Biochemist: The target is an ArsR family transcriptional regulator from Bradyrhizobium: METERPLETIRQDIGRHEKRKPLFNQYHRQMLDPLRDRDWVSSSKLPDHPGTTLALLRNGWMERRSTGEGVEYRMTEAGLTELSRPR

The starting nanobody, numbered sequentially along its chain, is: QVQLVESGGGSVQAGGSLRLSCAASGNTDSIYDVGWFRQAPGKEREGVAALNWRSGSTYYADSVKGRFTVSLDNAKNTVYLQMNSLKPEDTALYYCAAITVLLAGLSINPSDYDYWGQGTQVTVSA

Folding the sequences together gives this model.
Amino acid sequence: METERPLETIRQDIGRHEKRKPLFNQYHRQMLDPLRDRDWVSSSKLPDHPGTTLALLRNGWMERRSTGEGVEYRMTEAGLTELSRPR
Amino acid sequence: QVQLVESGGGSVQAGGSLRLSCAASGNTDSIYDVGWFRQAPGKEREGVAALNWRSGSTYYADSVKGRFTVSLDNAKNTVYLQMNSLKPEDTALYYCAAITVLLAGLSINPSDYDYWGQGTQVTVSA
Repeated sequence: METERPLETIRQDIGRHEKRKPLFNQYHRQMLDPLRDRDWVSSSKLPDHPGTTLALLRNGWMERRSTGEGVEYRMTEAGLTELSRPR
Repeated sequence: QVQLVESGGGSVQAGGSLRLSCAASGNTDSIYDVGWFRQAPGKEREGVAALNWRSGSTYYADSVKGRFTVSLDNAKNTVYLQMNSLKPEDTALYYCAAITVLLAGLSINPSDYDYWGQGTQVTVSA
């Protein structure tokens, strides 16, 4: 079955209101660190940490797309900003 | 959790207009996108339109471009689907749905959506 490809839309968050910033932790770092190149990576090549994956997607530090072969992920600019903060 | 409730469905003659509403409640700050979907008897559910909850950007299926408009009232946490120049083939049960995870772009694929309303019927007679 051919995978539906969404039309590209530039995502800009205009923020309905500022909410409390979630904490970026070591598990987020571990999953994002290999994604520093900002390339799309198959879900099959990522660590099997569904809770961390969901958190990264919900916080906007990682984004998802569907392809004909499955699901891929990429670190966002926001994710890179968090990963680059000094400890 | 996000709850979605559709309203505004009904019967109209071809060429008529309806406005559907989708009221969102619960953890609405977690919403990234809202989509409108429809399902006619014996057919698969299909995407109609999508809206970026945060930016207001929109995307439309080819079959409704120029006739349907999706919009957001931030104060009411309500998304609208204005349907103009209605045709009998627009007859369907209409759903709104929401995504709480980040996608690379707007999607009208039902499998991408996490939360669903119960639907509102639209019937367009010749």

Structural biologist: All structures and outcomes here are model predictions, untested by experiment.

Biochemist: Judge the variant with nanobody serine 30 to tryptophan, leucine 102 to arginine and asparagine 109 to leucine: does binding drop?

Structural biologist: No, predicted binding climbs, making this the current lead. In CDR1, Trp30 packs against target Arg58, where serine made no steady contact. In CDR3, Arg102 keeps leucine's backbone hydrogen bonds to target Leu57 and Arg64 and adds a salt bridge to Glu63, while Leu109 grazes target Ser66. The pose also shifts, so no single mutation can yet take credit.

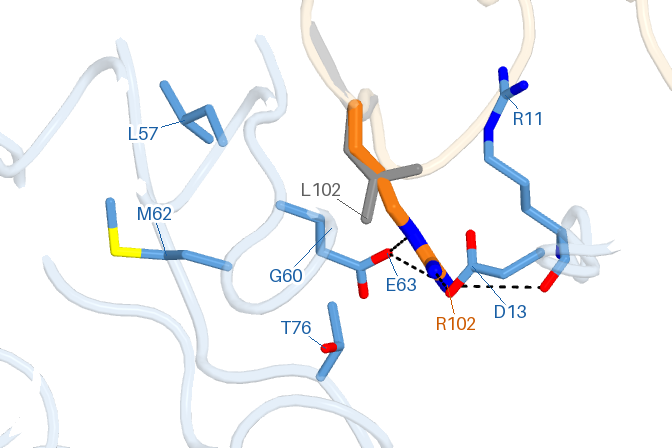
Leucine 102 to arginine near target Leu57, Gly60 and Glu63, with the old side chain gray, the new orange and target residues blue. Each close-up shows one of several predicted models, with close polar atoms joined by dashes; the description keeps to bonds found in a majority of the models.

Biochemist: If I introduce tyrosine 32 to glutamine, arginine 102 to threonine and glycine 105 to valine, does binding go down?

Structural biologist: Yes, predicted binding drops sharply, with no reliable pose. The lead's Tyr32 packs against target Arg58 and hydrogen-bonds to the backbone of Arg58 and Gly60. Losing that ring or the Glu63 salt bridge could each contribute.

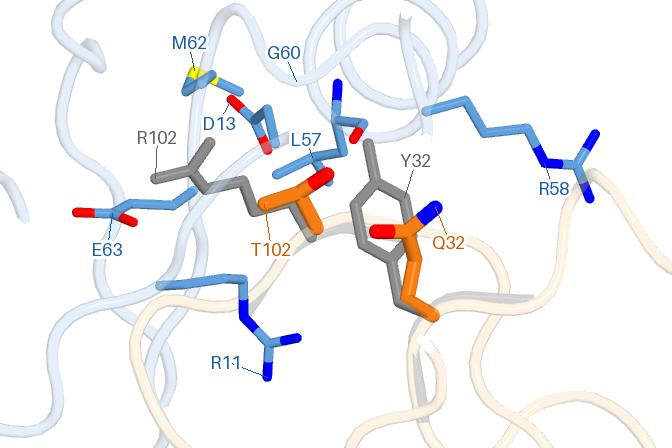
Arginine 102 to threonine and tyrosine 32 to glutamine, overlaid on the earlier pose near target Arg58 and Glu63.

Biochemist: What is the expected affinity change for leucine 106 to glutamate, isoleucine 108 to arginine and leucine 109 to valine?

Structural biologist: A large decrease, with the placement uncertain. These CDR3 residues hardly engage the lead's target, so contacts don't explain it. Charging two hydrophobic positions may disturb the loop.

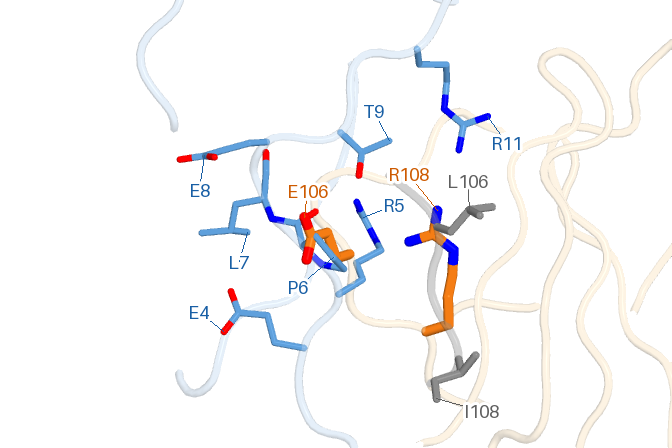
Leucine 106 to glutamate and isoleucine 108 to arginine, overlaid on the earlier pose near target Arg5, Pro6 and Thr9.

Biochemist: Is the interaction likely to be reinforced by valine 101 to arginine?

Structural biologist: No, likely badly undermined, and no convincing pose emerges. Val101 packs against target Leu57. A long, positive side chain probably suits that hydrophobic spot poorly, especially with target arginines nearby.

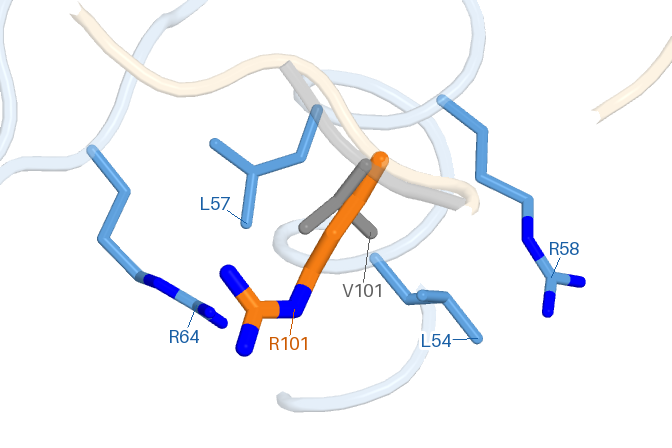
Valine 101 to arginine, overlaid on the earlier pose near target Leu54, Leu57, Arg58 and Arg64.

Biochemist: Does aspartate 112 to serine strengthen or weaken the complex?

Structural biologist: It weakens the modelled complex greatly. Asp112, in CDR3, makes a salt bridge and a backbone hydrogen bond with target Arg64, plus a hydrogen bond to Ser66. Uncharged serine only brushes Arg64, and the pose moves.

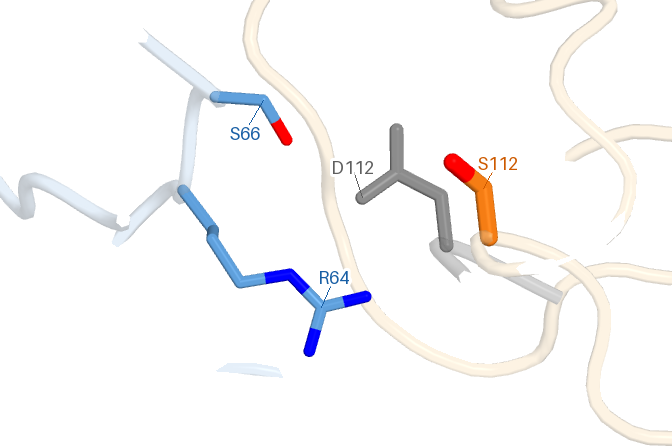
Aspartate 112 to serine beside target Arg64 and Ser66.

Biochemist: Judge tyrosine 32 to glutamine with asparagine 52 to aspartate and serine 107 to asparagine: does binding drop?

Structural biologist: Yes, steeply in the prediction, leaving no dependable pose. Of the replaced residues, only Tyr32 steadily contacts the target. Its loss is again a suspect, but the other mutations could matter too.

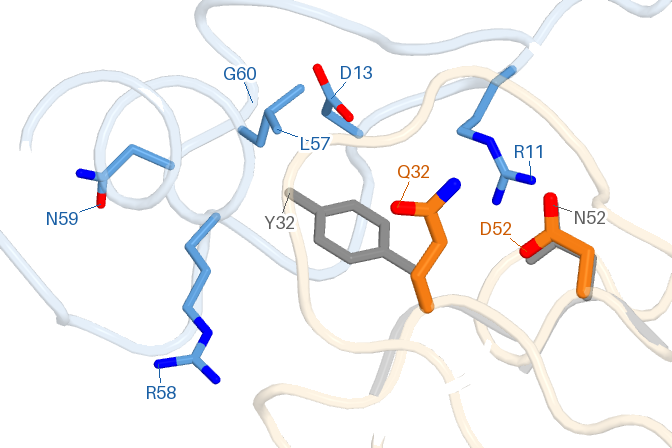
Tyrosine 32 to glutamine and asparagine 52 to aspartate, overlaid on the earlier pose near target Arg11, Arg58 and Gly60.

Biochemist: So if I introduce serine 107 to glutamine, does binding go down?

Structural biologist: Yes, predicted binding drops. Neither side chain steadily touches the target, but the nanobody shifts. Its Tyr32 gains a hydrogen bond to the target's Leu57 backbone, while Asp112 loses its bonds to Arg64 and Ser66. The cost seems indirect.

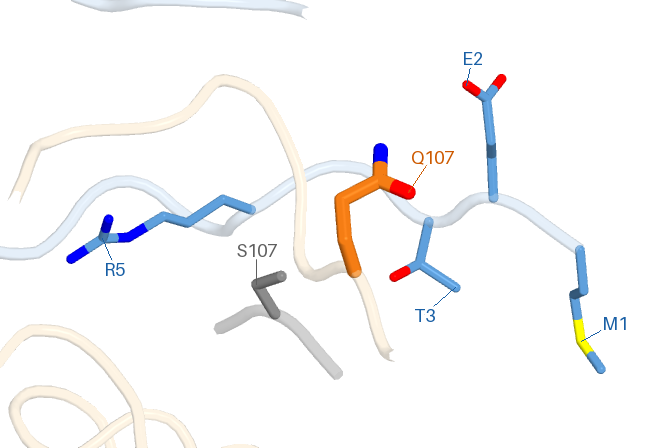
Serine 107 to glutamine near target Glu2, Thr3 and Arg5.

Biochemist: What affinity change is expected from returning arginine 102 to leucine?

Structural biologist: A decrease. Leucine keeps the backbone hydrogen bonds but loses the salt bridge to target Glu63 and the packing against Thr76. The pose shifts, and nanobody Asp112 loses its backbone bond to Arg64. This isolates arginine's benefit, plausibly its charge and reach.

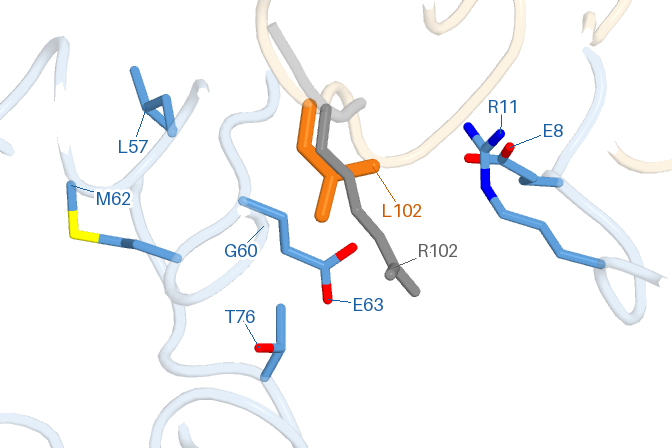
Arginine 102 to leucine near target Leu57, Glu63 and Thr76.

Biochemist: Is the interaction likely to be reinforced by leucine 106 to glycine?

Structural biologist: No, likely undermined. Neither residue has a steady target contact, and the shifted pose even lets nanobody Ala104 pack against target Glu63. Contacts don't account for the loss; glycine may loosen CDR3.

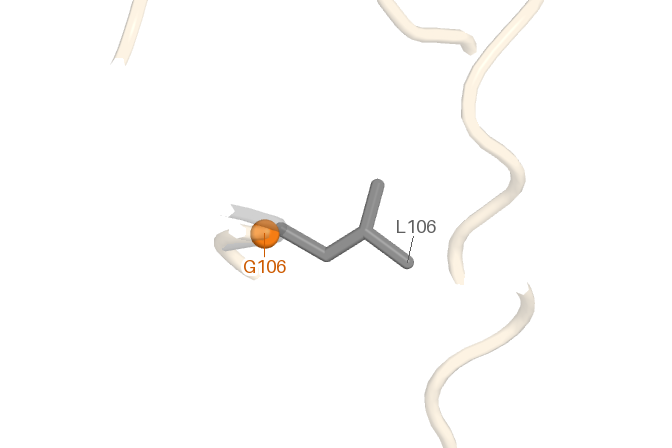
Leucine 106 to glycine, with the old binder overlaid on the new pose.

Biochemist: Does serine 107 to phenylalanine strengthen or weaken the complex?

Structural biologist: It is predicted to weaken it severely, with no trustworthy pose. Serine has no steady contact to lose, so, as with glutamine, I suspect the extra bulk.

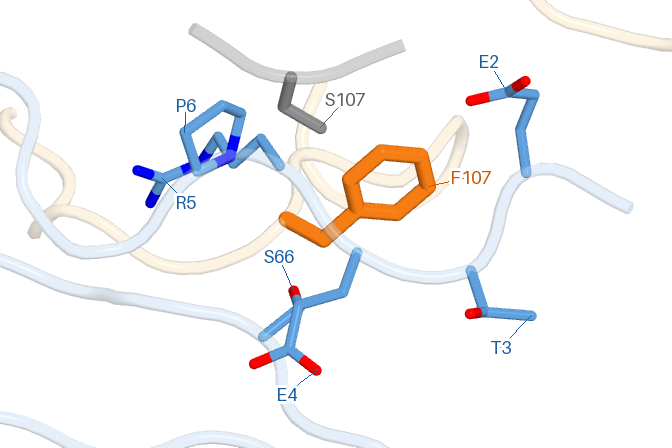
Serine 107 to phenylalanine, overlaid on the earlier pose near target Glu2, Arg5 and Pro6.

Biochemist: Judge aspartate 29 to glycine, leucine 106 to phenylalanine and aspartate 112 to glycine: does binding drop?

Structural biologist: Yes, computed binding falls heavily, and the docking is unresolved. Only Asp112 among these holds the target in the lead. Removing its carboxylate is a plausible cause, as with serine, though not isolated here.

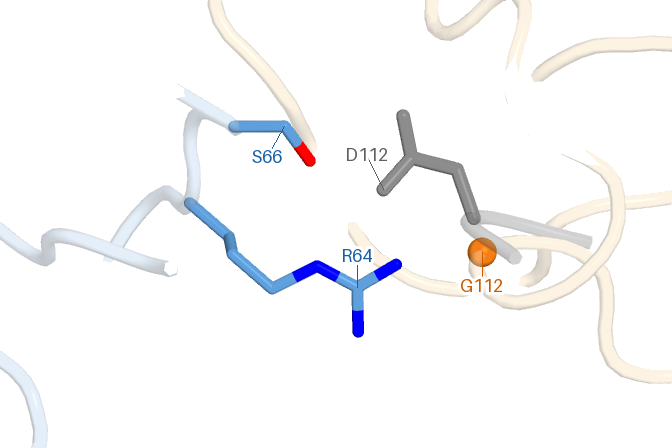
Aspartate 112 to glycine, overlaid on the earlier pose beside target Arg64 and Ser66.

Biochemist: And if I introduce aspartate 112 to glutamate, does binding go down?

Structural biologist: Yes, predicted binding plunges, without a credible pose. Glutamate keeps the charge but is one carbon longer, suggesting that the bonds to target Arg64 and Ser66 depend on aspartate's geometry too.

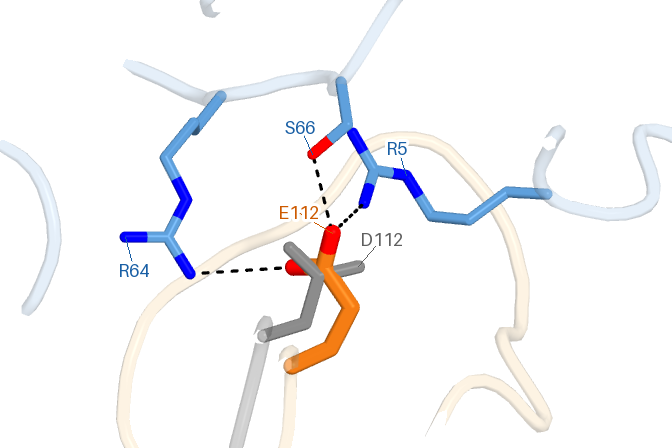
Aspartate 112 to glutamate near target Arg5, Arg64 and Ser66.

Biochemist: What is the expected affinity change for tyrosine 32 to aspartate, valine 101 to serine and leucine 109 to asparagine?

Structural biologist: A large decrease, with no settled pose. Small polar residues replace both the ring against target Arg58 and the valine against Leu57. Lost packing is a reasonable guess, but I can't apportion it.

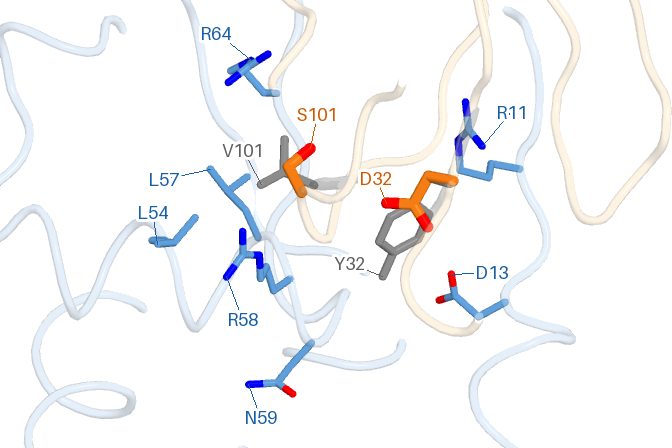
Tyrosine 32 to aspartate and valine 101 to serine, overlaid on the earlier pose near target Leu57 and Arg58.

Biochemist: Is the interaction likely to be reinforced by tryptophan 30 to serine, aspartate 33 to glutamate and arginine 102 to leucine?

Structural biologist: No, likely much undermined, and the pose is uncertain. Leu102 alone costs less, so losing tryptophan's packing on target Arg58, or lengthening Asp33, which has no steady contact in the lead, probably adds to the damage.

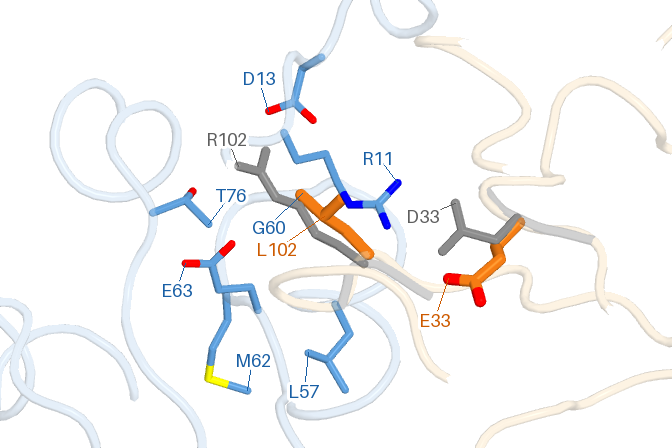
Arginine 102 to leucine and aspartate 33 to glutamate, overlaid on the earlier pose near target Arg11 and Glu63.

Biochemist: Does glycine 105 to serine strengthen or weaken the complex?

Structural biologist: It strengthens the modelled complex, and this variant becomes the current lead. Neither residue makes a steady target contact here, leaving the gain unexplained. Serine might restrain CDR3 in a useful shape.

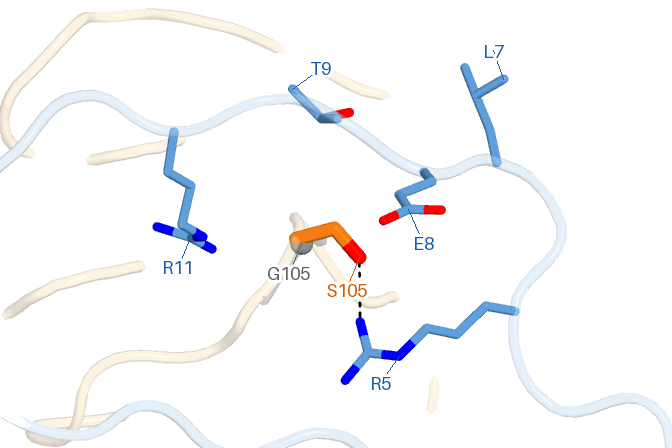
Glycine 105 to serine near target Glu8, Thr9 and Arg11.

Biochemist: Judge serine 107 to alanine on that lead: does binding drop?

Structural biologist: No, predicted binding climbs, and the mutation stays. Alanine lightly touches target Arg5 and Arg11, where serine had no steady contact, and nanobody Tyr59 gains packing against Glu8 and Thr9. That apparently outweighs Asp112 losing its hydrogen bonds and Arg102 approaching the like-charged target Arg11. A small side chain may let the loop settle closer.

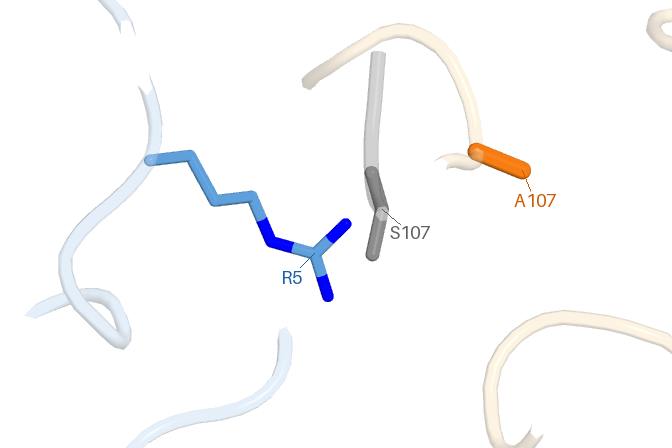
Serine 107 to alanine beside target Arg5.

Biochemist: Which design comes out best overall?

Structural biologist: That one, carrying Trp30, Arg102, Ser105, Ala107 and Leu109. It is predicted to bind far better than the start, with a confidently modelled interface: QVQLVESGGGSVQAGGSLRLSCAASGNTDWIYDVGWFRQAPGKEREGVAALNWRSGSTYYADSVKGRFTVSLDNAKNTVYLQMNSLKPEDTALYYCAAITVRLASLAILPSDYDYWGQGTQVTVSA

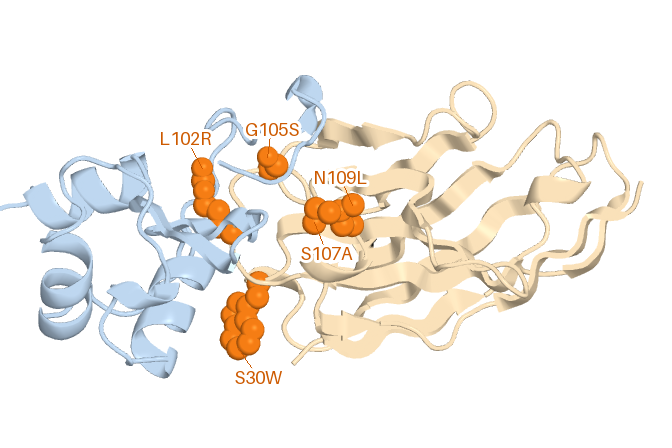
The whole final complex, target pale blue and binder pale orange, with side chains that differ from the start as orange spheres.

Biochemist: What does this target want from a binder?

Structural biologist: The predictions favor a CDR3 whose backbone, at 102 to 106, hydrogen-bonds to target Thr9, Arg11, Leu57 and Arg64. They favor small, hydrophobic Val101 against Leu57, and Arg102 pairing with Glu63 and, in the final model, Asp13. Aromatic Trp30 and Tyr32 cover target Arg58, though neither is tested alone.

Short acidic side chains meet the target's arginines: Asp33 pairs with Arg11, and Asp112 ends up with Arg5. Nanobody Tyr59, Leu106, Ile108 and Leu109 pack along the target's N-terminal stretch, where serine is favored at binder position 105 and alanine at 107. The models argue against arginine at 101, glycine at 106, bulk at 107 and replacing Asp112, even with glutamate.